A valine on one helix of the target lies where the heavy and light chain loops of an antibody Fv meet. The target is a DUF302 domain-containing protein from Gemella, possibly just one domain of it.

Target sequence: MEKYLINDEFVNVKSRIEEYLEKNNIHQFLNINQGEYAKNVDLELEDIQYVIFGNPKVGTLLMQDDLYLSFNLPLKLLLIKREDKTEVLYEKPTSWLKEDHSDRIKEILPKMDNLYLDIIKHLEA

Starting Fv: VH: QVQLVESGGGLVQPGGSLRLSCAASGFTLSDDALSWVRQAPGKGLEWVSAIIRYGDETYYADSVKGRFTISRDNSKNTLYLQMNSLRAEDTAVYYCARVRLDFIELWGMDVWGQGTLVTVSS VL: QSALTQPASVSGSPGQSITISCTGTSSDVGGFGDVSWYQQHPGKAPKLMIYGDDERASGVSNRFSGSKSGNTASLTISGLQAGDEADYYCSSFNFGKDKVVFGTGTKVEIK

Backbone model:
């Protein structure tokens, strides 16, 4: 699991990720706020948000080659509020590689690692 | 409004070097991927090199790998191609182009310069 | 490094439709390599016409359309006009080699 501490407020980091995804024509499938679940049972929790995103064409082609990648896809970022900063977490797609994967999977997962790093570079700018 | 302008072409002897420049206006180079494409006289388009905004990751055609270096200076909004160990087959008009990205894919070159001629001859 | 295969020339009469083929491999056109198409008039820089297999670039006439099936992409020009006489190139990314590949080029002639 990769973890980055971004020197920016939670609300701003969330907004900057959403803007990045829109600019690069990347679908946002869901946003899940774990704080809603805590509030529903009268418990306190820091702001925690999943941003779930991807490209349906790319995801489908990967899952055609290995249906069990459907457990790992779509791609996701986890945001955790830390006072005036924000933690951003993700799992490296290359950690899903198997020796018997198709050339297609072996070619694409490293590029998805680079997409995450580009998002982080955008947030640190 | 959006424009790319190449410069630095000319006549050079085999084994020589040239540096091409590509100045951008109307957009910020650091936000996009960038490419060099060449066209020998009377021939088709040949991709030469690209640079992707993340980590300045670079790609090269086999015919130029180890001899050419793509780079950019974001403070000058300028793309460069350093060409070393030039050969006669490197003679071409060199274009720079802005590349659109979509997710993980290089989709198309939507802005092109007018090109700069490089002639490698004794 | 093999270029994508295009016919050397295609001709048609004014008002007709023509189709230019672009054949690659499962590592580019037939895989993740979305196809783009470029028009080039003599002495001019190329102009992007189609990207993402079938999306028209800004300002491009709806007479131009792109499609893809298997390892072959196609550019169709309907209602041929004199200004369509140019060279046309397809391009795709080869994911197996991490390289951009252009087609061999097709000269469109109006007869």
């Amino acid at each position: 699991m990769e973890k980055y501490l971004i020197n920016d407020e939670f609300v701003n980091v969330k907004s900057r990720i959403e803007e990045y995804l829109e600019k690069n024509n990347i679908h946002q499938f869901l946003n899940i706020n774990q704080g809603e679940y805590a509030k529903n049972v009268d418990l306190e929790l820091e702001d925690i948000q999943y941003v779930i995103f991807g490209n349906p064409k790319v995801g489908t082609l990967l899952m055609q080659d290995d249906l069990y990648l459907s457990f790992n896809l779509p791609l996701k970022l986890l945001l955790i509020k830390r006072e005036d900063k924000t933690e951003v977490l993700y799992e490296k797609p290359t950690s899903w590689l198997k020796e018997d994967h198709s050339d297609r999977i072996k070619e694409i997962l490293p590029k998805m690692d680079n997409l995450y790093l580009d998002i982080i570079k955008h947030l640190e700018a | 409004q959006v424009q790319l302008v190449e410069s630095g072409g000319g006549l050079v002897q085999p084994g020589g070097s040239l540096r091409l420049s590509c100045a951008a206006s109307g957009f910020t180079l650091s936000d996009d991927a960038l490419s060099w494409v060449r066209q020998a006289p009377g021939k088709g388009l040949e991709w030469v090199s690209a640079i992707i905004r993340y980590g300045d990751e670079t790609y090269y055609a086999d015919s130029v790998k180890g001899r050419f270096t793509i780079s950019r200076d974001n403070s000058k909004n300028t793309l460069y191609l350093q060409m070393n160990s030039l050969r006669a087959e490197d003679t071409a008009v060199y274009y720079c182009a802005r590349v659109r990205l979509d997710f993980i894919e290089l989709w198309g070159m939507d802005v092109w310069g007018q090109g700069t001629l490089v002639t490698v001859s004794s | 490094q093999s270029a994508l295969t295009q016919p050397a020339s295609v001709s048609g009469s004014p008002g007709q439709s023509i189709t230019i083929s672009c054949t690659g491999t499962s590592s580019d056109v037939g895989g993740f390599g979305d196809v783009s198409w470029y028009q080039q008039h003599p002495g001019k820089a190329p102009k992007l016409m189609i990207y993402g297999d079938d999306e028209r670039a800004s300002g491009v006439s709806n007479r131009f359309s792109g499609s893809k099936s298997g390892n072959t992409a196609s550019l169709t020009i309907s209602g041929l006009q004199a200004g369509d006489e140019a060279d046309y190139y397809c391009s795709s990314f080869n994911f197996g080699k991490d390289k951009v590949v252009f087609g061999t080029g097709t000269k469109v002639e109006i007869k």

All structures and effects here come from computation, not experiment. Numbering runs sequentially along each chain; binder residues carry VH or VL, and target residues have no prefix.

At the start, that valine, V58, touches VH F103 and VH I104 of CDR-H3 and VL F32 of CDR-L1. VH F103 sits in a pocket also lined by I26, G54, N55, L75, M112 and L115, with charged residues such as K57, K111 and D118 around the site.

## Mutant 1

What does VL F32Q + VL F95D do to the starting design?

Result: The pair is expected to hurt, and no reliable binding mode emerges. VL F32 rests against V58, L61, R104 and I108, and VL F95 in CDR-L3 against I108 and K111. Polar replacements probably cover this greasy patch poorly.

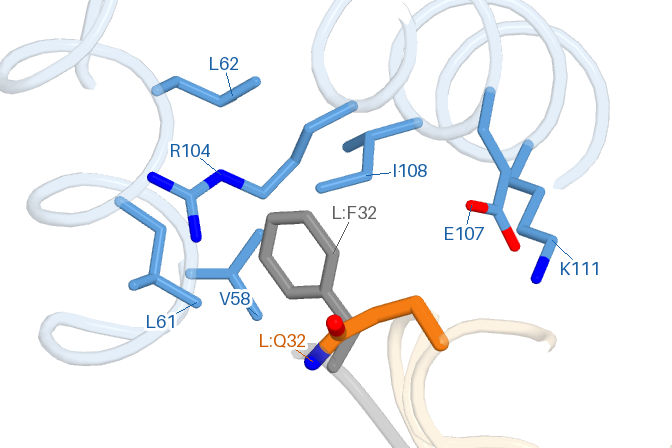
VL F32Q near V58, L61 and I108, with the old side chain gray, the new one orange and target residues blue. In every panel, a dashed line is a polar contact in that particular model; some don't hold up in repeat predictions, and the text doesn't count them.

## Mutant 2

How does VH Y54K + VL F32L + VL F95Y fare?

Result: These swaps are expected to hurt. The lead's VH Y54, in CDR-H2, lies along N114, D118 and K121, while both VL phenylalanines touch I108. The mutant's placement is uncertain, so contacts cannot show which change is responsible.

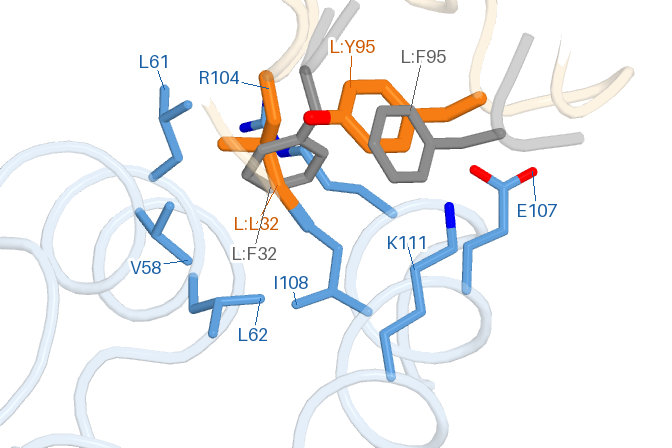
VL F32L + VL F95Y near V58, L61, I108 and K111.

## Mutant 3

What follows from VL F32Y + VL F93H?

Result: This is expected to help, and it becomes the current lead. The Fv shifts, with VL Y32 keeping L61 and I108, leaving V58 and R104, and adding a backbone hydrogen bond with K111. Neither residue at VL 93 makes lasting contact.

Salt bridges rearrange too: VL D34 moves from K57 to K111, VL D54 pairs with K57, and VH E57 trades its hydrogen bond to N114 for a bridge to K121. VL K68 no longer sits near the like-charged K57. Better charge pairing may explain the gain, though neither swap is isolated.

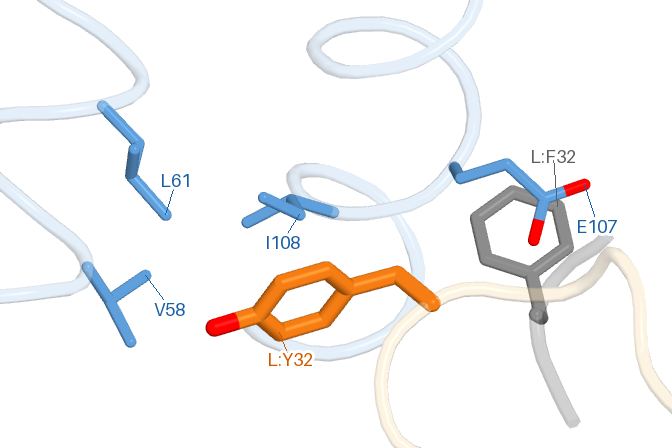
VL F32Y near V58, L61 and I108, with the old binder laid onto the new pose.

## Mutant 4

Does VH I104Y + VL G31A help or hurt?

Result: It is expected to hurt badly, leaving no dependable model of the complex. VH I104 fits among V58, I108, K111 and M112, where tyrosine may be too bulky. VL G31 only grazes E107, but alanine could also strain its loop.

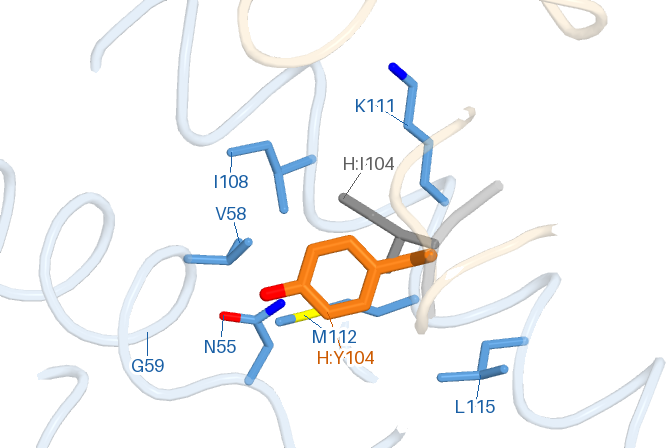
VH I104Y among V58, I108, K111 and M112.

## Mutant 5

What is the effect of VH R53G + VH L101R + VL D54V?

Result: Considerable harm is expected, and the Fv cannot be placed reliably. VH R53 hydrogen-bonds to Y20 and N24 and pairs with D118, while VL D54 in CDR-L2 pairs with K57. Glycine and valine cannot make these side-chain bonds, a plausible cost. VH L101 merely brushes N24 in the lead.

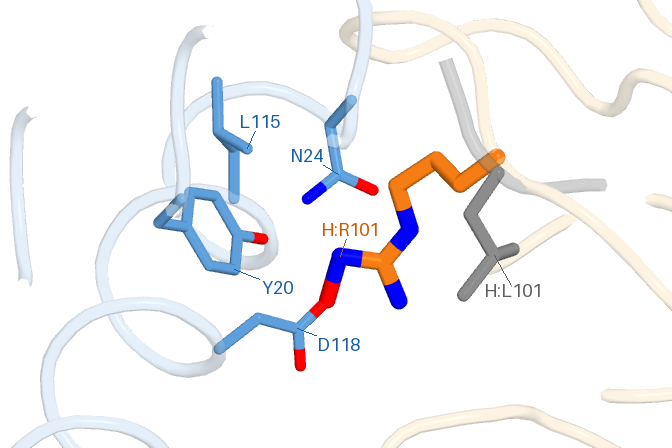
VH L101R near Y20, N24, L115 and D118.

## Mutant 6

How does VH D31E + VH F103T + VH I104Y compare with the current lead?

Result: The set is expected to hurt greatly, with no clear binding mode. Threonine probably leaves much of the VH F103 pocket empty, and tyrosine at VH 104 may again crowd its neighbours. The CDR-H1 swap lengthens VH D31, the salt-bridge partner of K23.

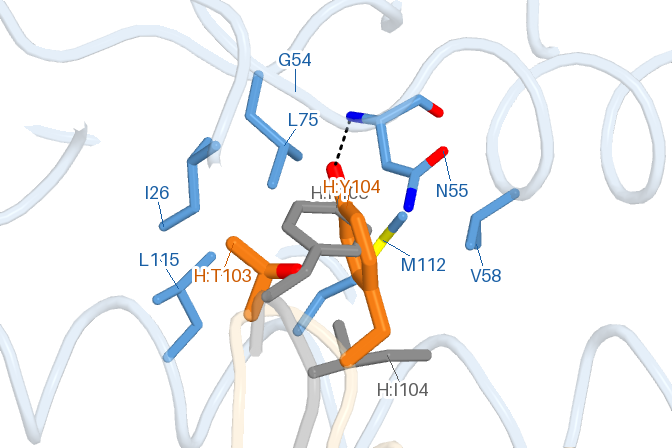
VH F103T + VH I104Y near I26, V58, L75 and M112.

## Mutant 7

What happens with VH F103W + VL E55D?

Result: A large loss is expected, and the complex is not modelled with confidence. Tryptophan may be too big for the pocket that phenylalanine fills. Shortening VL E55 in CDR-L2 could also break its salt bridge with K57.

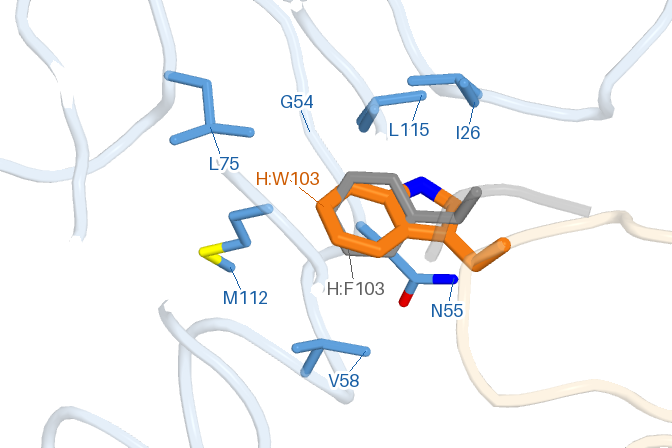
VH F103W near I26, V58, L75, M112 and L115.

## Mutant 8

Where does VL Y32F + VL D54Y leave the design?

Result: Together they are expected to hurt severely, and no trustworthy pose is found. VL 32, beside L61 and I108, loses its hydroxyl, and VL 54 loses the charge that pairs with K57. Mutant 5 also lacks that acid, which suggests, without proving, that it matters.

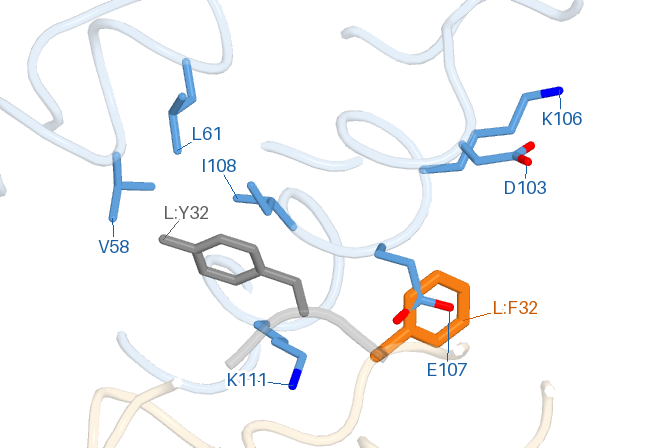
VL Y32F near L61, I108 and K111, with the mutant laid onto the earlier design's pose.

## Mutant 9

What comes of VH I104L + VH E105P?

Result: This is expected to hurt a great deal, and the binding mode becomes uncertain. Leucine branches differently from isoleucine and may fit less well against V58, I108, K111 and M112. VH E105 hardly reaches N114, but proline there could distort CDR-H3.

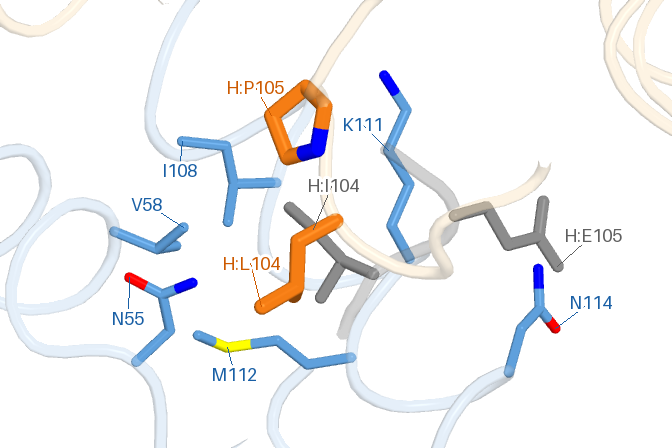
VH I104L + VH E105P near V58, I108, M112 and N114.

## Mutant 10

How does VH R53Y + VH D102N + VL G96V fare?

Result: The combination is expected to help and becomes the current lead. VH Y53 gives up arginine's bonds to Y20, N24 and D118 to lie against N114, L115 and D118. VL V96 reaches R104 and I108, where glycine has no stable contact, and VH 102 stays against N25.

As the Fv shifts, backbone hydrogen bonds link VH Y54 with D118 and VH L101 with N25, and VH E105 pairs with K57. The salt bridges from VH D31 to K23 and VH E57 to K121 go, as does a hydrogen bond from VH Y54 to H122. Added nonpolar packing may help outweigh these losses.

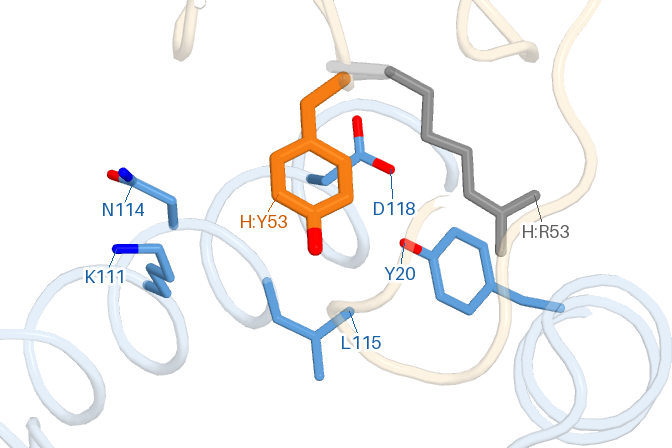
VH R53Y near N114, L115 and D118, with the old binder laid onto the new pose.

## Mutant 11

Does VH G55S + VH R100L help or hurt?

Result: It is expected to help, and both swaps join the current lead. VH R100 in CDR-H3 only skims N25, and neither its replacement nor either residue at VH 55 in CDR-H2 touches the target consistently here. The contacts do not explain the gain.

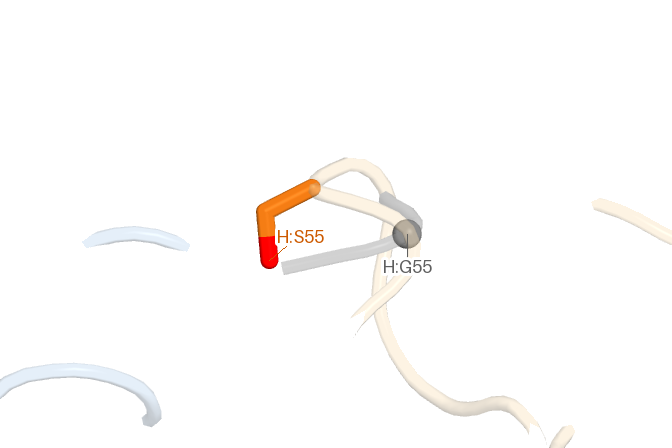
VH G55S, with no target residue close enough to draw.

## Mutant 12

What is the effect of VH Y54G + VH E57L + VH F103Y?

Result: These swaps are expected to hurt substantially. VH G54 keeps the backbone hydrogen bond with D118 but loses the packing against K121. VH L57 touches N114 without glutamate's hydrogen bond. Elsewhere, VL F95 leaves I108 and VH L101 meets N24.

VH Y103 retains phenylalanine's contacts, although its hydroxyl may be costly to bury in a mostly nonpolar pocket. The blame cannot be divided among the swaps.

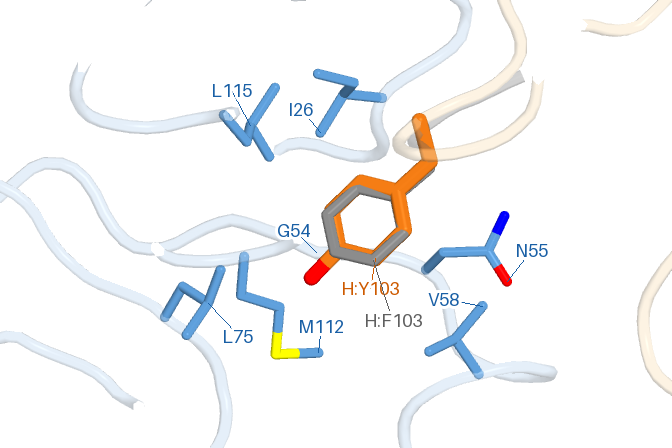
VH F103Y among I26, V58, L75, M112 and L115.

## Mutant 13

What follows from VH Y53F + VH E57A + VL Y32F?

Result: The change is expected to hurt. VH F53 keeps D118 but leaves N114 and L115 for Y20 and N24, and VH A57 loses the hydrogen bond to N114. VL F32 extends from L61 to V58, R104 and I108 and gains a backbone hydrogen bond with K57, while VH Y54 bonds to H122. Releasing N114 may cost more than these contacts return.

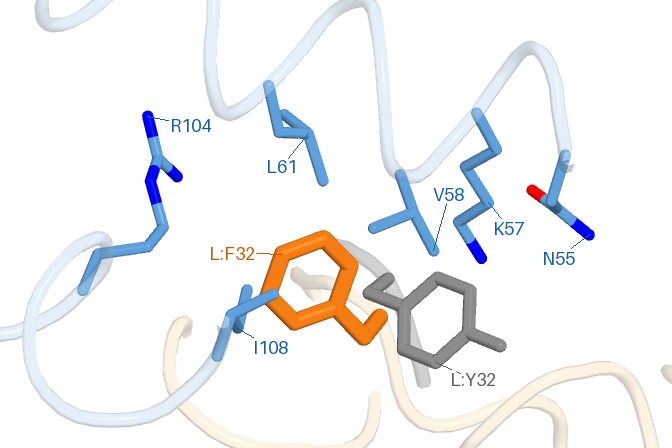
VL Y32F near K57, V58, L61, R104 and I108.

## Mutant 14

How does VH Y54L + VL D98N compare with the current lead?

Result: This pair is expected to help, so it takes over as the current lead. VH L54 preserves the contacts with D118 and K121 and also nestles against H122. In CDR-L3, VL N98 gives up a salt bridge with K111 but removes a negative charge near E107. VL F95 gains a backbone hydrogen bond with K111, and VL V96 gains packing against I108. Closer fit, less repulsion or both may be responsible.

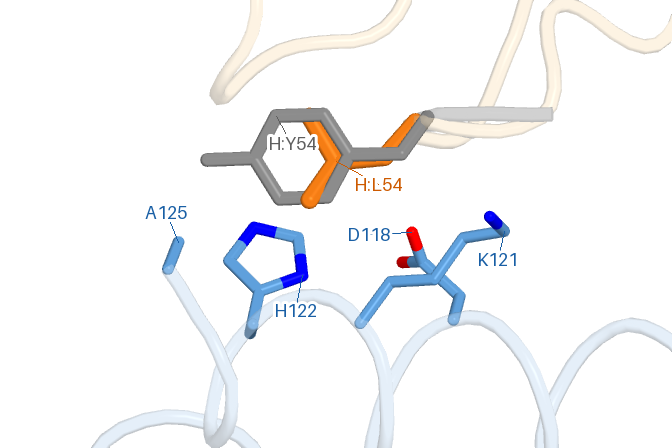
VH Y54L beside D118, K121 and H122.

## Mutant 15

What happens with VH N102E + VH F103Y?

Result: The two are expected to hurt. VH E102 stays against N25 and adds a hydrogen bond to N55, and VH Y103 keeps the pocket contacts, so contacts alone do not explain the loss. A buried hydroxyl is a suspect shared with mutant 12, though the added charge may contribute.

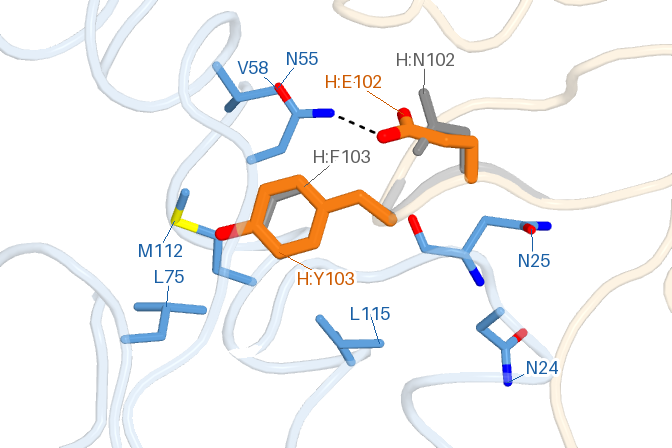
VH N102E + VH F103Y near N25, N55, L75 and M112.

## Mutant 16

What comes of VH L54Y + VH L101G + VL Y32I?

Result: This set is expected to hurt sharply, with no convincing placement of the Fv. VH 54, next to K121 and H122, reverts to tyrosine. Glycine at VH 101 may loosen the loop where it hydrogen-bonds with N25, and isoleucine may not reproduce the fit of VL Y32 against K57 and L61.

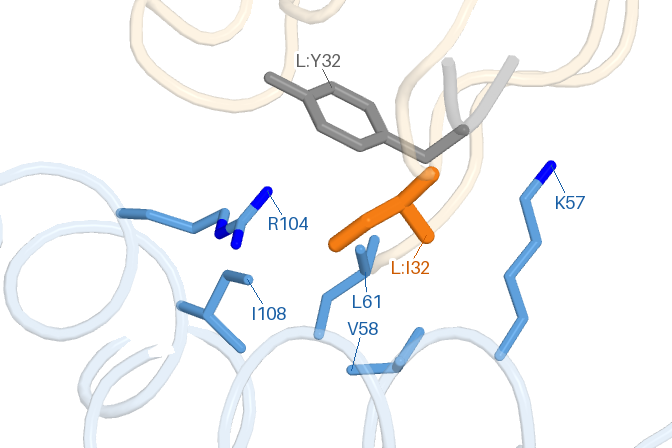
VL Y32I near K57, V58 and L61.

## Mutant 17

Where does VH Y59H + VL Y32F leave the design?

Result: The swaps are expected to hurt. VH H59 in CDR-H2 just grazes K111, where tyrosine has no regular contact. VL F32 keeps L61 and the backbone hydrogen bond with K57, but trades packing against K57 for V58, R104 and I108.

Meanwhile VH I104 exchanges V58 for L115, VH E105 loses its salt bridge with K57, and VL K68 comes near that lysine. Poorer charge pairing around K57 may account for the loss.

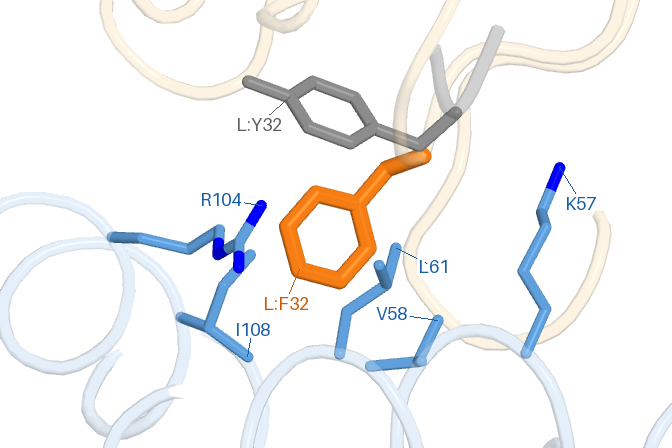
VL Y32F beside K57, V58, L61, R104 and I108.

## What the target wants

Mutant 14 is the best design overall, predicted to be far better than the start. It carries VH R53Y + VH Y54L + VH G55S + VH R100L + VH D102N and VL F32Y + VL F93H + VL G96V + VL D98N.

Final Fv: VH: QVQLVESGGGLVQPGGSLRLSCAASGFTLSDDALSWVRQAPGKGLEWVSAIIYLSDETYYADSVKGRFTISRDNSKNTLYLQMNSLRAEDTAVYYCARVLLNFIELWGMDVWGQGTLVTVSS VL: QSALTQPASVSGSPGQSITISCTGTSSDVGGYGDVSWYQQHPGKAPKLMIYGDDERASGVSNRFSGSKSGNTASLTISGLQAGDEADYYCSSHNFVKNKVVFGTGTKVEIK

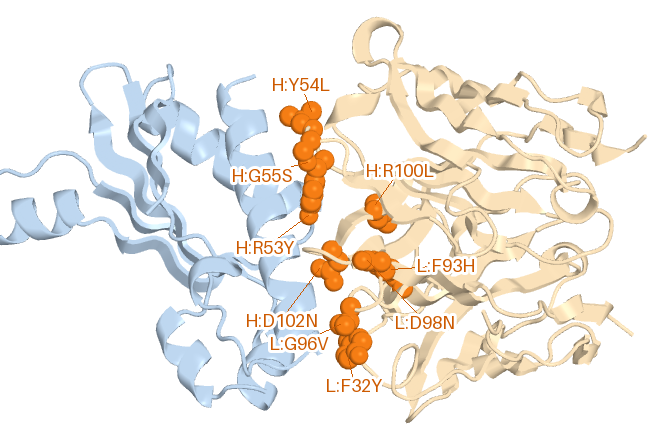
The final complex, with the target pale blue, the binder pale orange and side chains that differ from the start as orange spheres.

Every mutant combines swaps, so preferences at single positions are inferences. At the centre, the predictions favor phenylalanine at VH 103, filling the pocket by I26, L75 and M112 while its backbone bonds to that of N24, and isoleucine at VH 104 against V58 and K111.

Around this core, they favor tyrosine at VH 53 and leucine at VH 54 along the stretch from N114 to H122, with a hydrogen-bonding glutamate at VH 57. In the light chain, they favor tyrosine at VL 32 by K57 and L61, and nonpolar side chains at VL 95 and VL 96 over V58, L61 and I108. K57 appears to suit nearby acids such as VH E105 and VL D34, while a neutral VL 98 may suit E107.

The predictions argue against smaller, larger or hydroxyl-bearing residues at VH 103, reshaping VH 104, putting glycine at VH 101 or proline at VH 105, and removing the acid at VL 54 or VH 57.